User: What is the target, and where does this minibinder sit on it?

Target: MNYKHQQLKGVIDYSQTMLQEAESGNWENVFNIEEKRSELIKKIYSNPSTTDERANNNEQILEILVLNRQIEAMTSKARDKARDQTESINKGRQVIDAYAQNMG

Starting binder: MDKEEKELLLLLKIDSGMDSGPLFTLKVQLSKNKEEALERIDKFLEFVEDFDPDEEEVKKILKKRAKIIKEVVEKSN

A model of the two together, with the target as the first chain:
């Protein structure tokens, strides 16, 4: 039985829901779902696939990475909006600047 | 595990660190106050400590990112 396939499907479902919530601006929901997704991803990393299942699992991982790019785009827009709204308060600006520099 | 799968899983773990990246930055920015921001950062750091010992490289990356953000929040008003 392909437990990795079921686990990766769960990550895809979480990721799709995160994107839907991000598109709706429901960021607290995004944060809650992300926490659950991160726990599942940690389990998946501990349990490598068998040889017979690798091609299908790799396709699922690539799908998750694509979804992450879409979520990141929505997050970047919201981050920029939040920075502008706190322009007189330096906390958020310094956090964004530090992280962006470390991402390259 | 073959090289391609290992690379993809590593990318997934690093990309899941988007919680300590753009998404995590947003989470900190949308916090009601400094206390909530620090609580969210500490919760993430606690979660990362539960990673397996053989995941040390990913763990170090996630911890370093979160600690940089924590220092910024601690110095803020």
């Amino acid at each position: 039985m392909n437990y990795k396939h079921q686990q990766l499907k769960g990550v895809i479902d979480y990721s799709q829901t995160m994107l839907q919530e991000a598109e709706s601006g429901n960021w607290e929901n995004v944060f809650n779902i992300e926490e659950k997704r991160s726990e599942l991803i940690k389990k998946i990393y501990s349990n490598p696939s068998t040889t017979d299942e690798r091609a299908n699992n790799n396709e699922q991982i690539l799908e998750i990475l694509v979804l992450n790019r879409q979520i990141e785009a929505m997050t970047s827009k919201a981050r920029d909006k939040a920075r502008d709204q706190t322009e007189s308060i330096n906390k958020g600006r310094q956090v964004i600047d530090a992280y962006a520099q470390n991402m390259g | 595990m073959d090289k391609e799968e290992k690379e993809l899983l590593l990318l997934l773990k690093i990309d899941s660190g988007m919680d300590s990246g753009p998404l995590f930055t947003l989470k900190v920015q949308l916090s009601k106050n400094k206390e909530e921001a620090l609580e969210r950062i500490d919760k993430f750091l606690e979660f990362v400590e539960d990673f397996d010992p053989d995941e040390e490289e990913v763990k170090k990356i996630l911890k370093k990112r979160a600690k940089i953000i924590k220092e910024v929040v601690e110095k803020s008003n």

Model: The target is the flagellar protein FliT, from Gammaproteobacteria. The site spans several of its helices and includes W27, F31, Y45, I61, N68, V95 and Y99. The binder has three helices, and the first makes most of the contacts. All structures and outcomes here are computed, with no affinity measurements behind them.

User: Taking the starting binder as the reference, what does V28M do?

Model: It is expected to hurt. Binder V28, in helix 1, only grazes target K91, and the methionine mutant cannot be placed reliably. So faint a contact does not explain why.

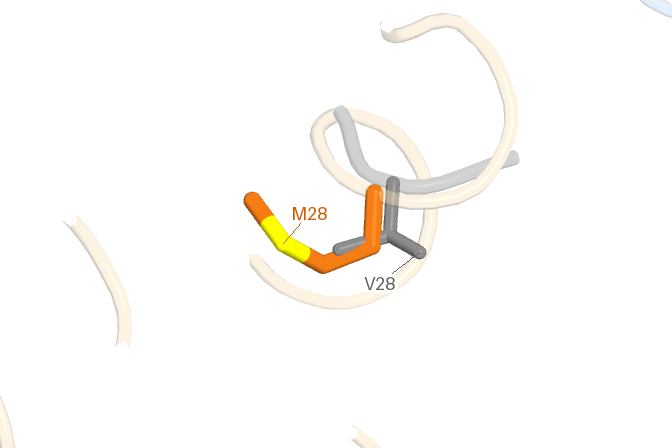
V28M, with the old side chain gray and the new one orange; target residues, blue in these close-ups, are too distant to appear here. These views use one predicted model apiece and draw its polar contacts as dashes; the text goes by what most predictions agree on, which may be fewer bonds.

User: What about L26Q?

Model: This should hurt binding too. In helix 1, L26 nestles against target W27, T75 and A78, while the glutamine mutant has no dependable modelled position. A polar amide probably suits this largely nonpolar patch poorly.

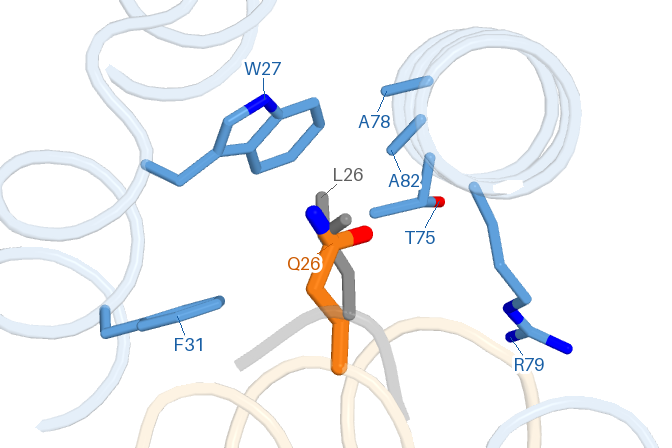
L26Q with target W27, F31, T75, A78, R79 and A82.

User: And D19N+Q29V, both in helix 1?

Model: The pair is expected to help greatly and becomes the reference. Binder V29 keeps the glutamine's contacts with target G92 and I96 and adds V95. D19 has no lasting partner, whereas N19 brushes target N68, R69 and E72. Valine plausibly suits its greasy neighbours, and losing a negative charge near E72 may matter, but neither swap is tested alone.

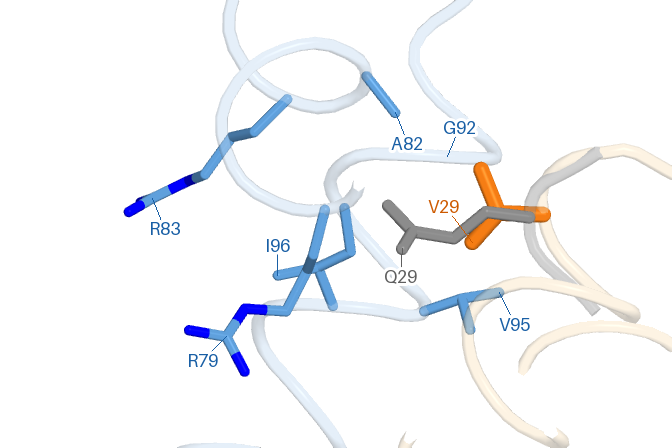
Q29V with target R79, A82, R83, G92, V95 and I96.

User: How does K13Y compare?

Model: The prediction is that it hurts. K13, in helix 1, lies against target Y45, but the tyrosine meets I41 and K42 instead. The flexible lysine may fit alongside Y45 better than a rigid ring does.

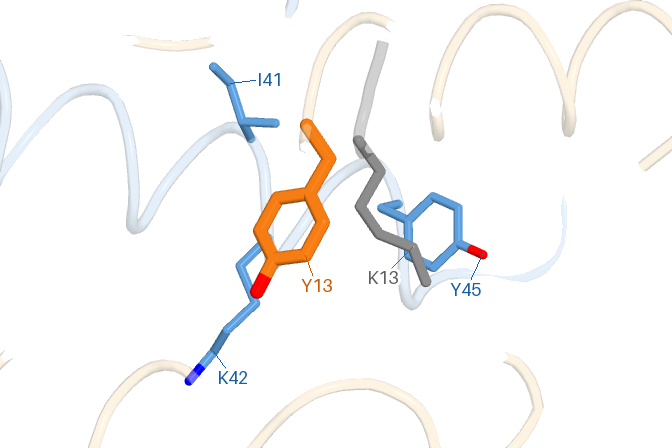
K13Y with target I41, K42 and Y45.

User: What happens with D2A+K27P?

Model: Expect it to hurt badly. Binder D2, in the opening loop, touches target R54, and K27 rests on target F31, but the mutant's placement is uncertain. Proline could disrupt helix 1, though the two swaps cannot be separated.

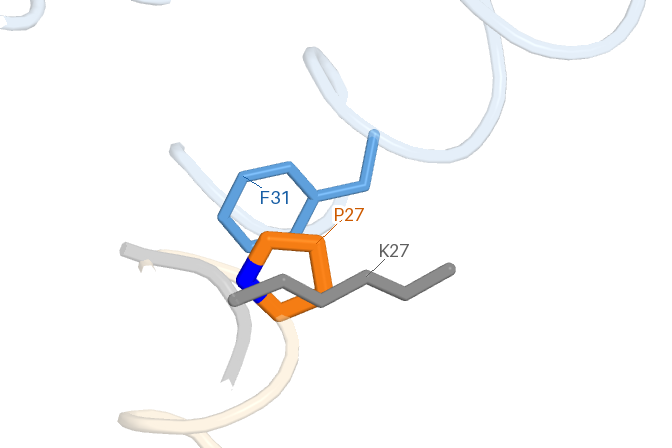
K27P near target F31, with the mutant laid onto the reference's pose.

User: And D2E+D15E?

Model: Predicted binding is essentially unchanged, so the reference stays. Binder E2 still touches target R54. In helix 1, E15 keeps the aspartate's contact with target L65 and hydrogen bond to N68, but loses its salt bridge to R69. The longer acids seem tolerated together.

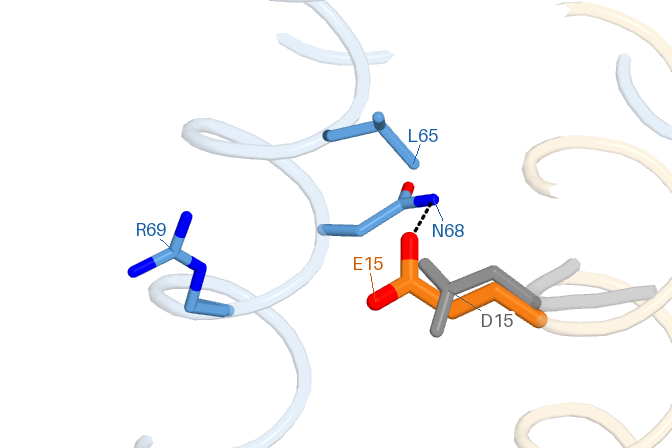
D15E with target L65, N68 and R69.

User: What does S76M do?

Model: It is expected to hurt considerably. S76, in the binder's closing loop, skims target K91, while methionine presses against K91 and Q94. Elsewhere, binder T25 loses target Y99 and binder K43 loses its salt bridge to target E35, so the added bulk may shift the fit.

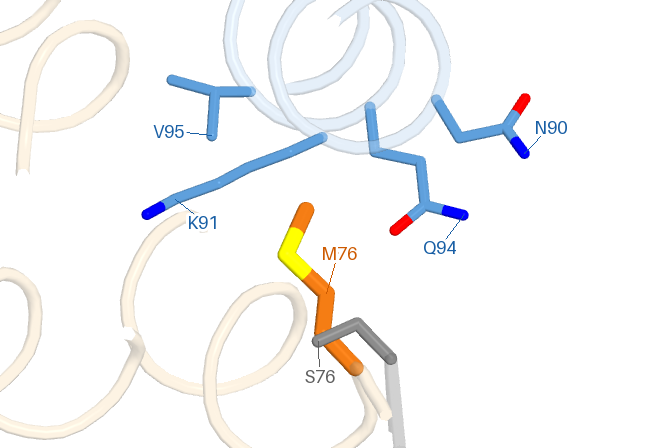
S76M with target N90, K91, Q94 and V95.

User: How about L9F+K64G?

Model: Together they are predicted to hurt. In helix 1, F9 keeps the leucine's contacts with target K4, Y45 and I61 and adds target L8 and I44. In helix 3, G64 gives up the lysine's light touch on target N102. The ring may crowd its site, or glycine may loosen the helix.

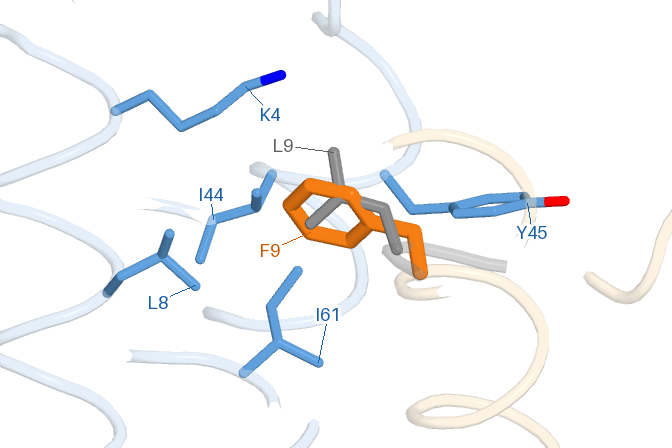
L9F with target K4, L8, I44, Y45 and I61.

User: What if N19Y follows?

Model: That should hurt, by the prediction. Where binder N19 lightly meets target N68, R69 and E72, tyrosine leans firmly on N68, I71 and E72. This mostly polar spot may prefer a small amide to a large ring.

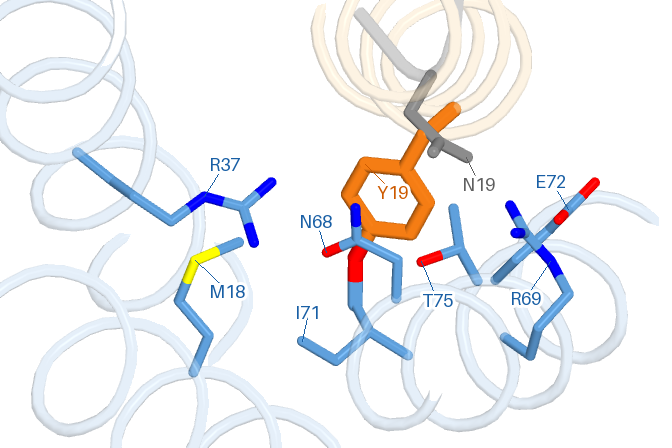
N19Y with target M18, R37, N68, R69, I71, E72 and T75.

User: And L30V?

Model: Shortening this side chain is expected to hurt. L30, in helix 1, spans target W27 and F31, but valine reaches only F31. Leucine's length seems necessary to cover both rings.

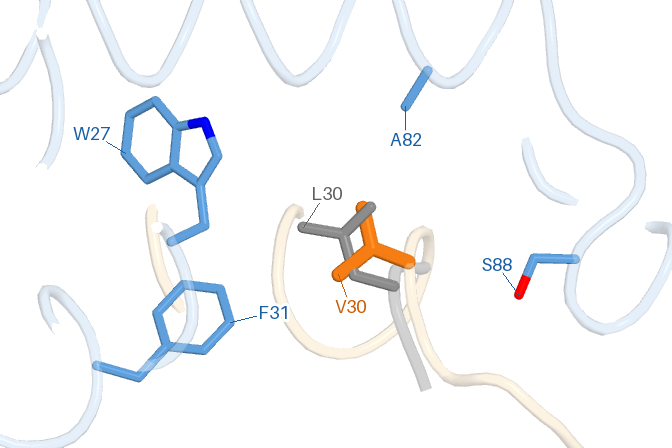
L30V with target W27, F31, A82 and S88.

User: What comes of V73E?

Model: The models expect it to hurt severely. V73, in helix 3, sits at the edge of target V95, whereas glutamate ends up by target R69. Binder R65 also comes near R69, pairing like charges, and binder V29 loses V95. The new charge apparently favors a different, poorer arrangement.

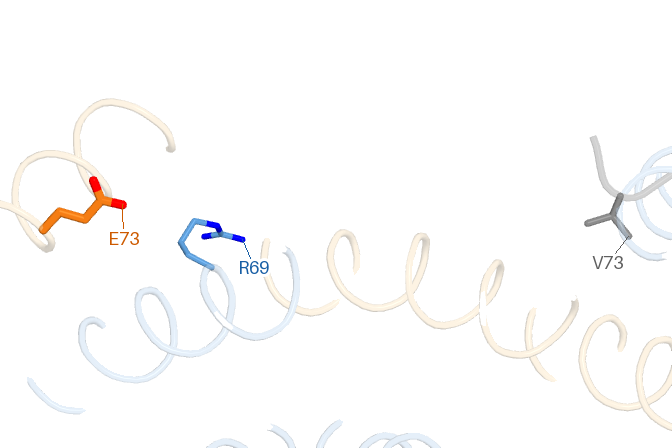
V73E near target R69, with the old binder laid onto the new pose.

User: And D15L+R65N?

Model: This mutant is expected to hurt binding. Binder L15 loses the hydrogen bond to target N68 and the salt bridge to R69. In helix 3, R65 lies along target Y99 and M103, but asparagine only brushes N102 and M103. Either loss could be responsible.

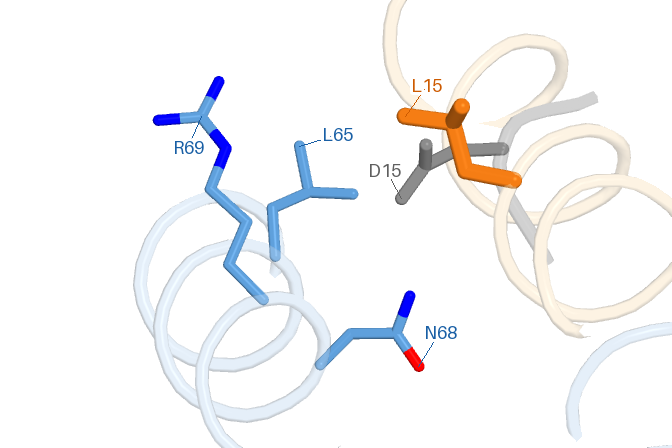
D15L with target L65, N68 and R69.

User: What is the outlook for E5H?

Model: It is predicted to hurt a great deal. E5, early in helix 1, forms a salt bridge with target R54 and a hydrogen bond with N57. Histidine touches target S49 and R54 and hydrogen-bonds to N58, but that probably cannot replace an acid beside the arginine.

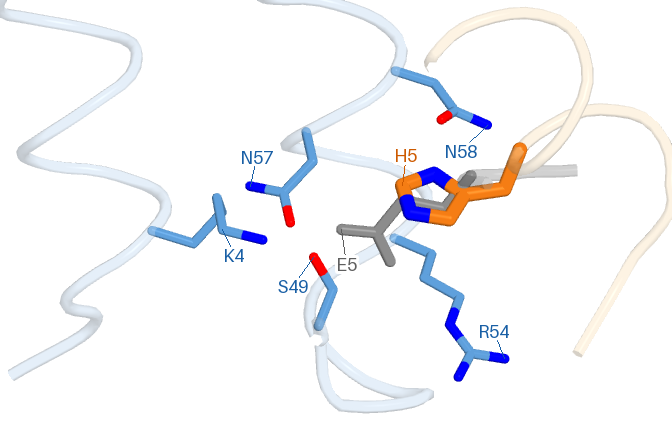
E5H with target K4, S49, R54, N57 and N58.

User: How does R65Q fare alone?

Model: It is expected to help, and this mutant becomes the reference. Binder Q65 keeps the arginine's contact with target Y99 and trades M103 for a hydrogen bond to the backbone of N102. Glutamine may have a useful reach here, since the shorter asparagine in the earlier double mutant misses Y99.

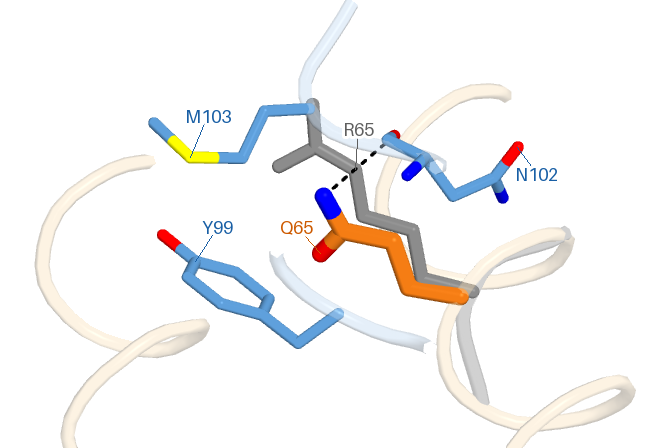
R65Q with target Y99, N102 and M103.

User: What about A37N?

Model: Expect this one to hurt sharply. A37, in helix 2, has only a glancing contact with target K91, and no trustworthy complex emerges for the mutant. The contacts do not explain this, though asparagine is less suited to helices than alanine.

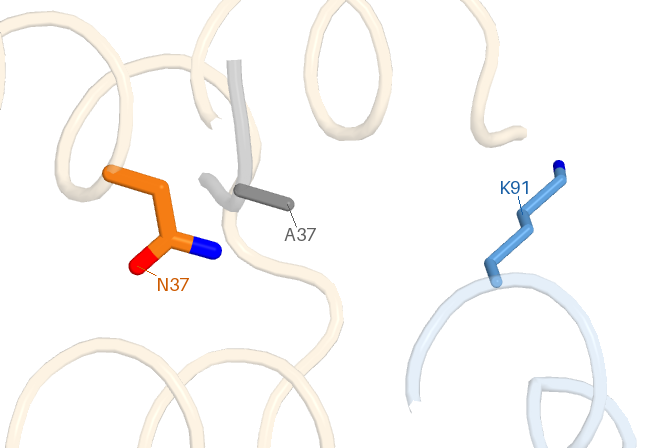
A37N near target K91.

User: And D15S?

Model: Serine is expected to hurt. Binder S15 keeps the hydrogen bond to target N68 but loses both L65 and the R69 salt bridge. Since glutamate is tolerated without that bridge, the L65 contact or the negative charge itself may be what counts.

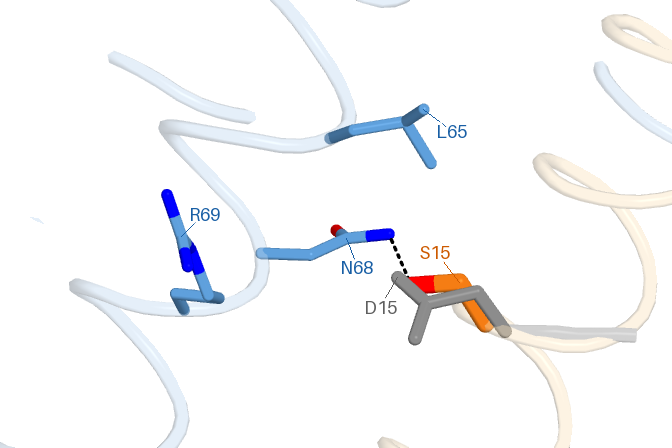
D15S with target L65, N68 and R69.

User: What does L23F do?

Model: It is predicted to hurt substantially. L23, in helix 1, contacts target E34 and T75, and phenylalanine adds M18, V30 and F31. However, binder E5 loses its hydrogen bond to target N57, and binder F47 leaves target S38. The ring may wedge the binder out of position.

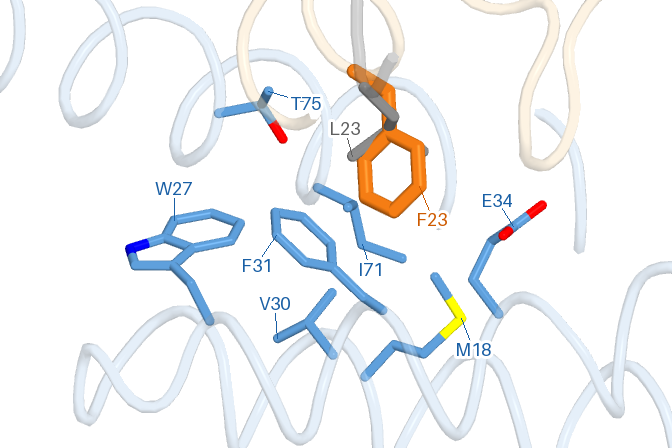
L23F with target M18, W27, V30, F31, E34, I71 and T75.

User: And P22A?

Model: This swap is expected to help and is carried forward. Binder P22 rests on target Y99, while alanine only skims E72, T75 and Y99. Nearby, binder M18 gains target M103, and binder N19 gains contact with target N68 and a hydrogen bond to R37. Removing proline may let helix 1 settle more comfortably.

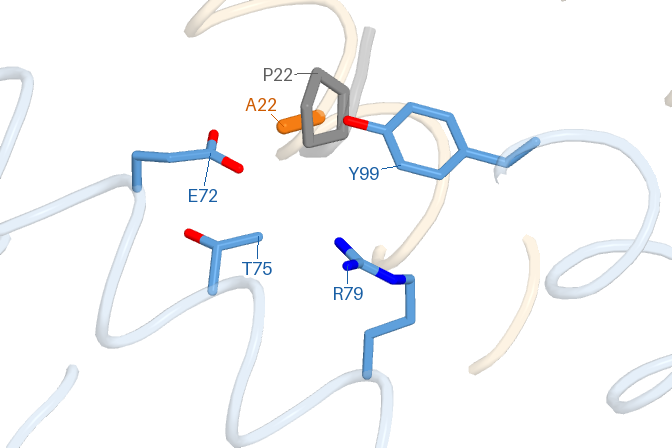
P22A with target E72, T75, R79 and Y99.

User: Which design comes out best overall?

Model: The one carrying D19N+P22A+Q29V+R65Q. It is predicted to bind far better than the start, with a confidently modelled interface.

Final binder: MDKEEKELLLLLKIDSGMNSGALFTLKVVLSKNKEEALERIDKFLEFVEDFDPDEEEVKKILKKQAKIIKEVVEKSN

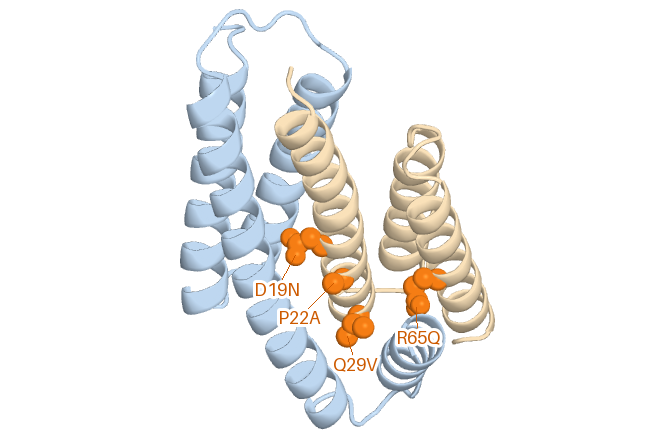
The whole final complex, with the target pale blue, the binder pale orange and the changed side chains as orange spheres.

User: So what does this target want from a binder?

Model: The predictions favor a first helix with well-fitted aliphatic side chains. Binder L26 and L30 cover target W27 and F31, L23 meets I71 and T75, and V29 sits by V95 and I96. Toward the other end, binder L8, L9 and L12 gather around target I61, and K13 lies on Y45.

Among the binder's polar positions, they favor acids at 5 and 15, facing target N57 and N68, a small amide at 19 near target R37, and glutamine at 65 against target Y99. Alanine is preferred to proline at 22.

They disfavor aromatic rings at binder positions 13, 19 and 23, methionine at 28 or 76, asparagine at 37, glutamine at 26, a shorter side chain at 30 and an acid at 73. Several bulkier swaps add contacts yet are expected to hurt, so fit appears to matter more than touching extra target residues.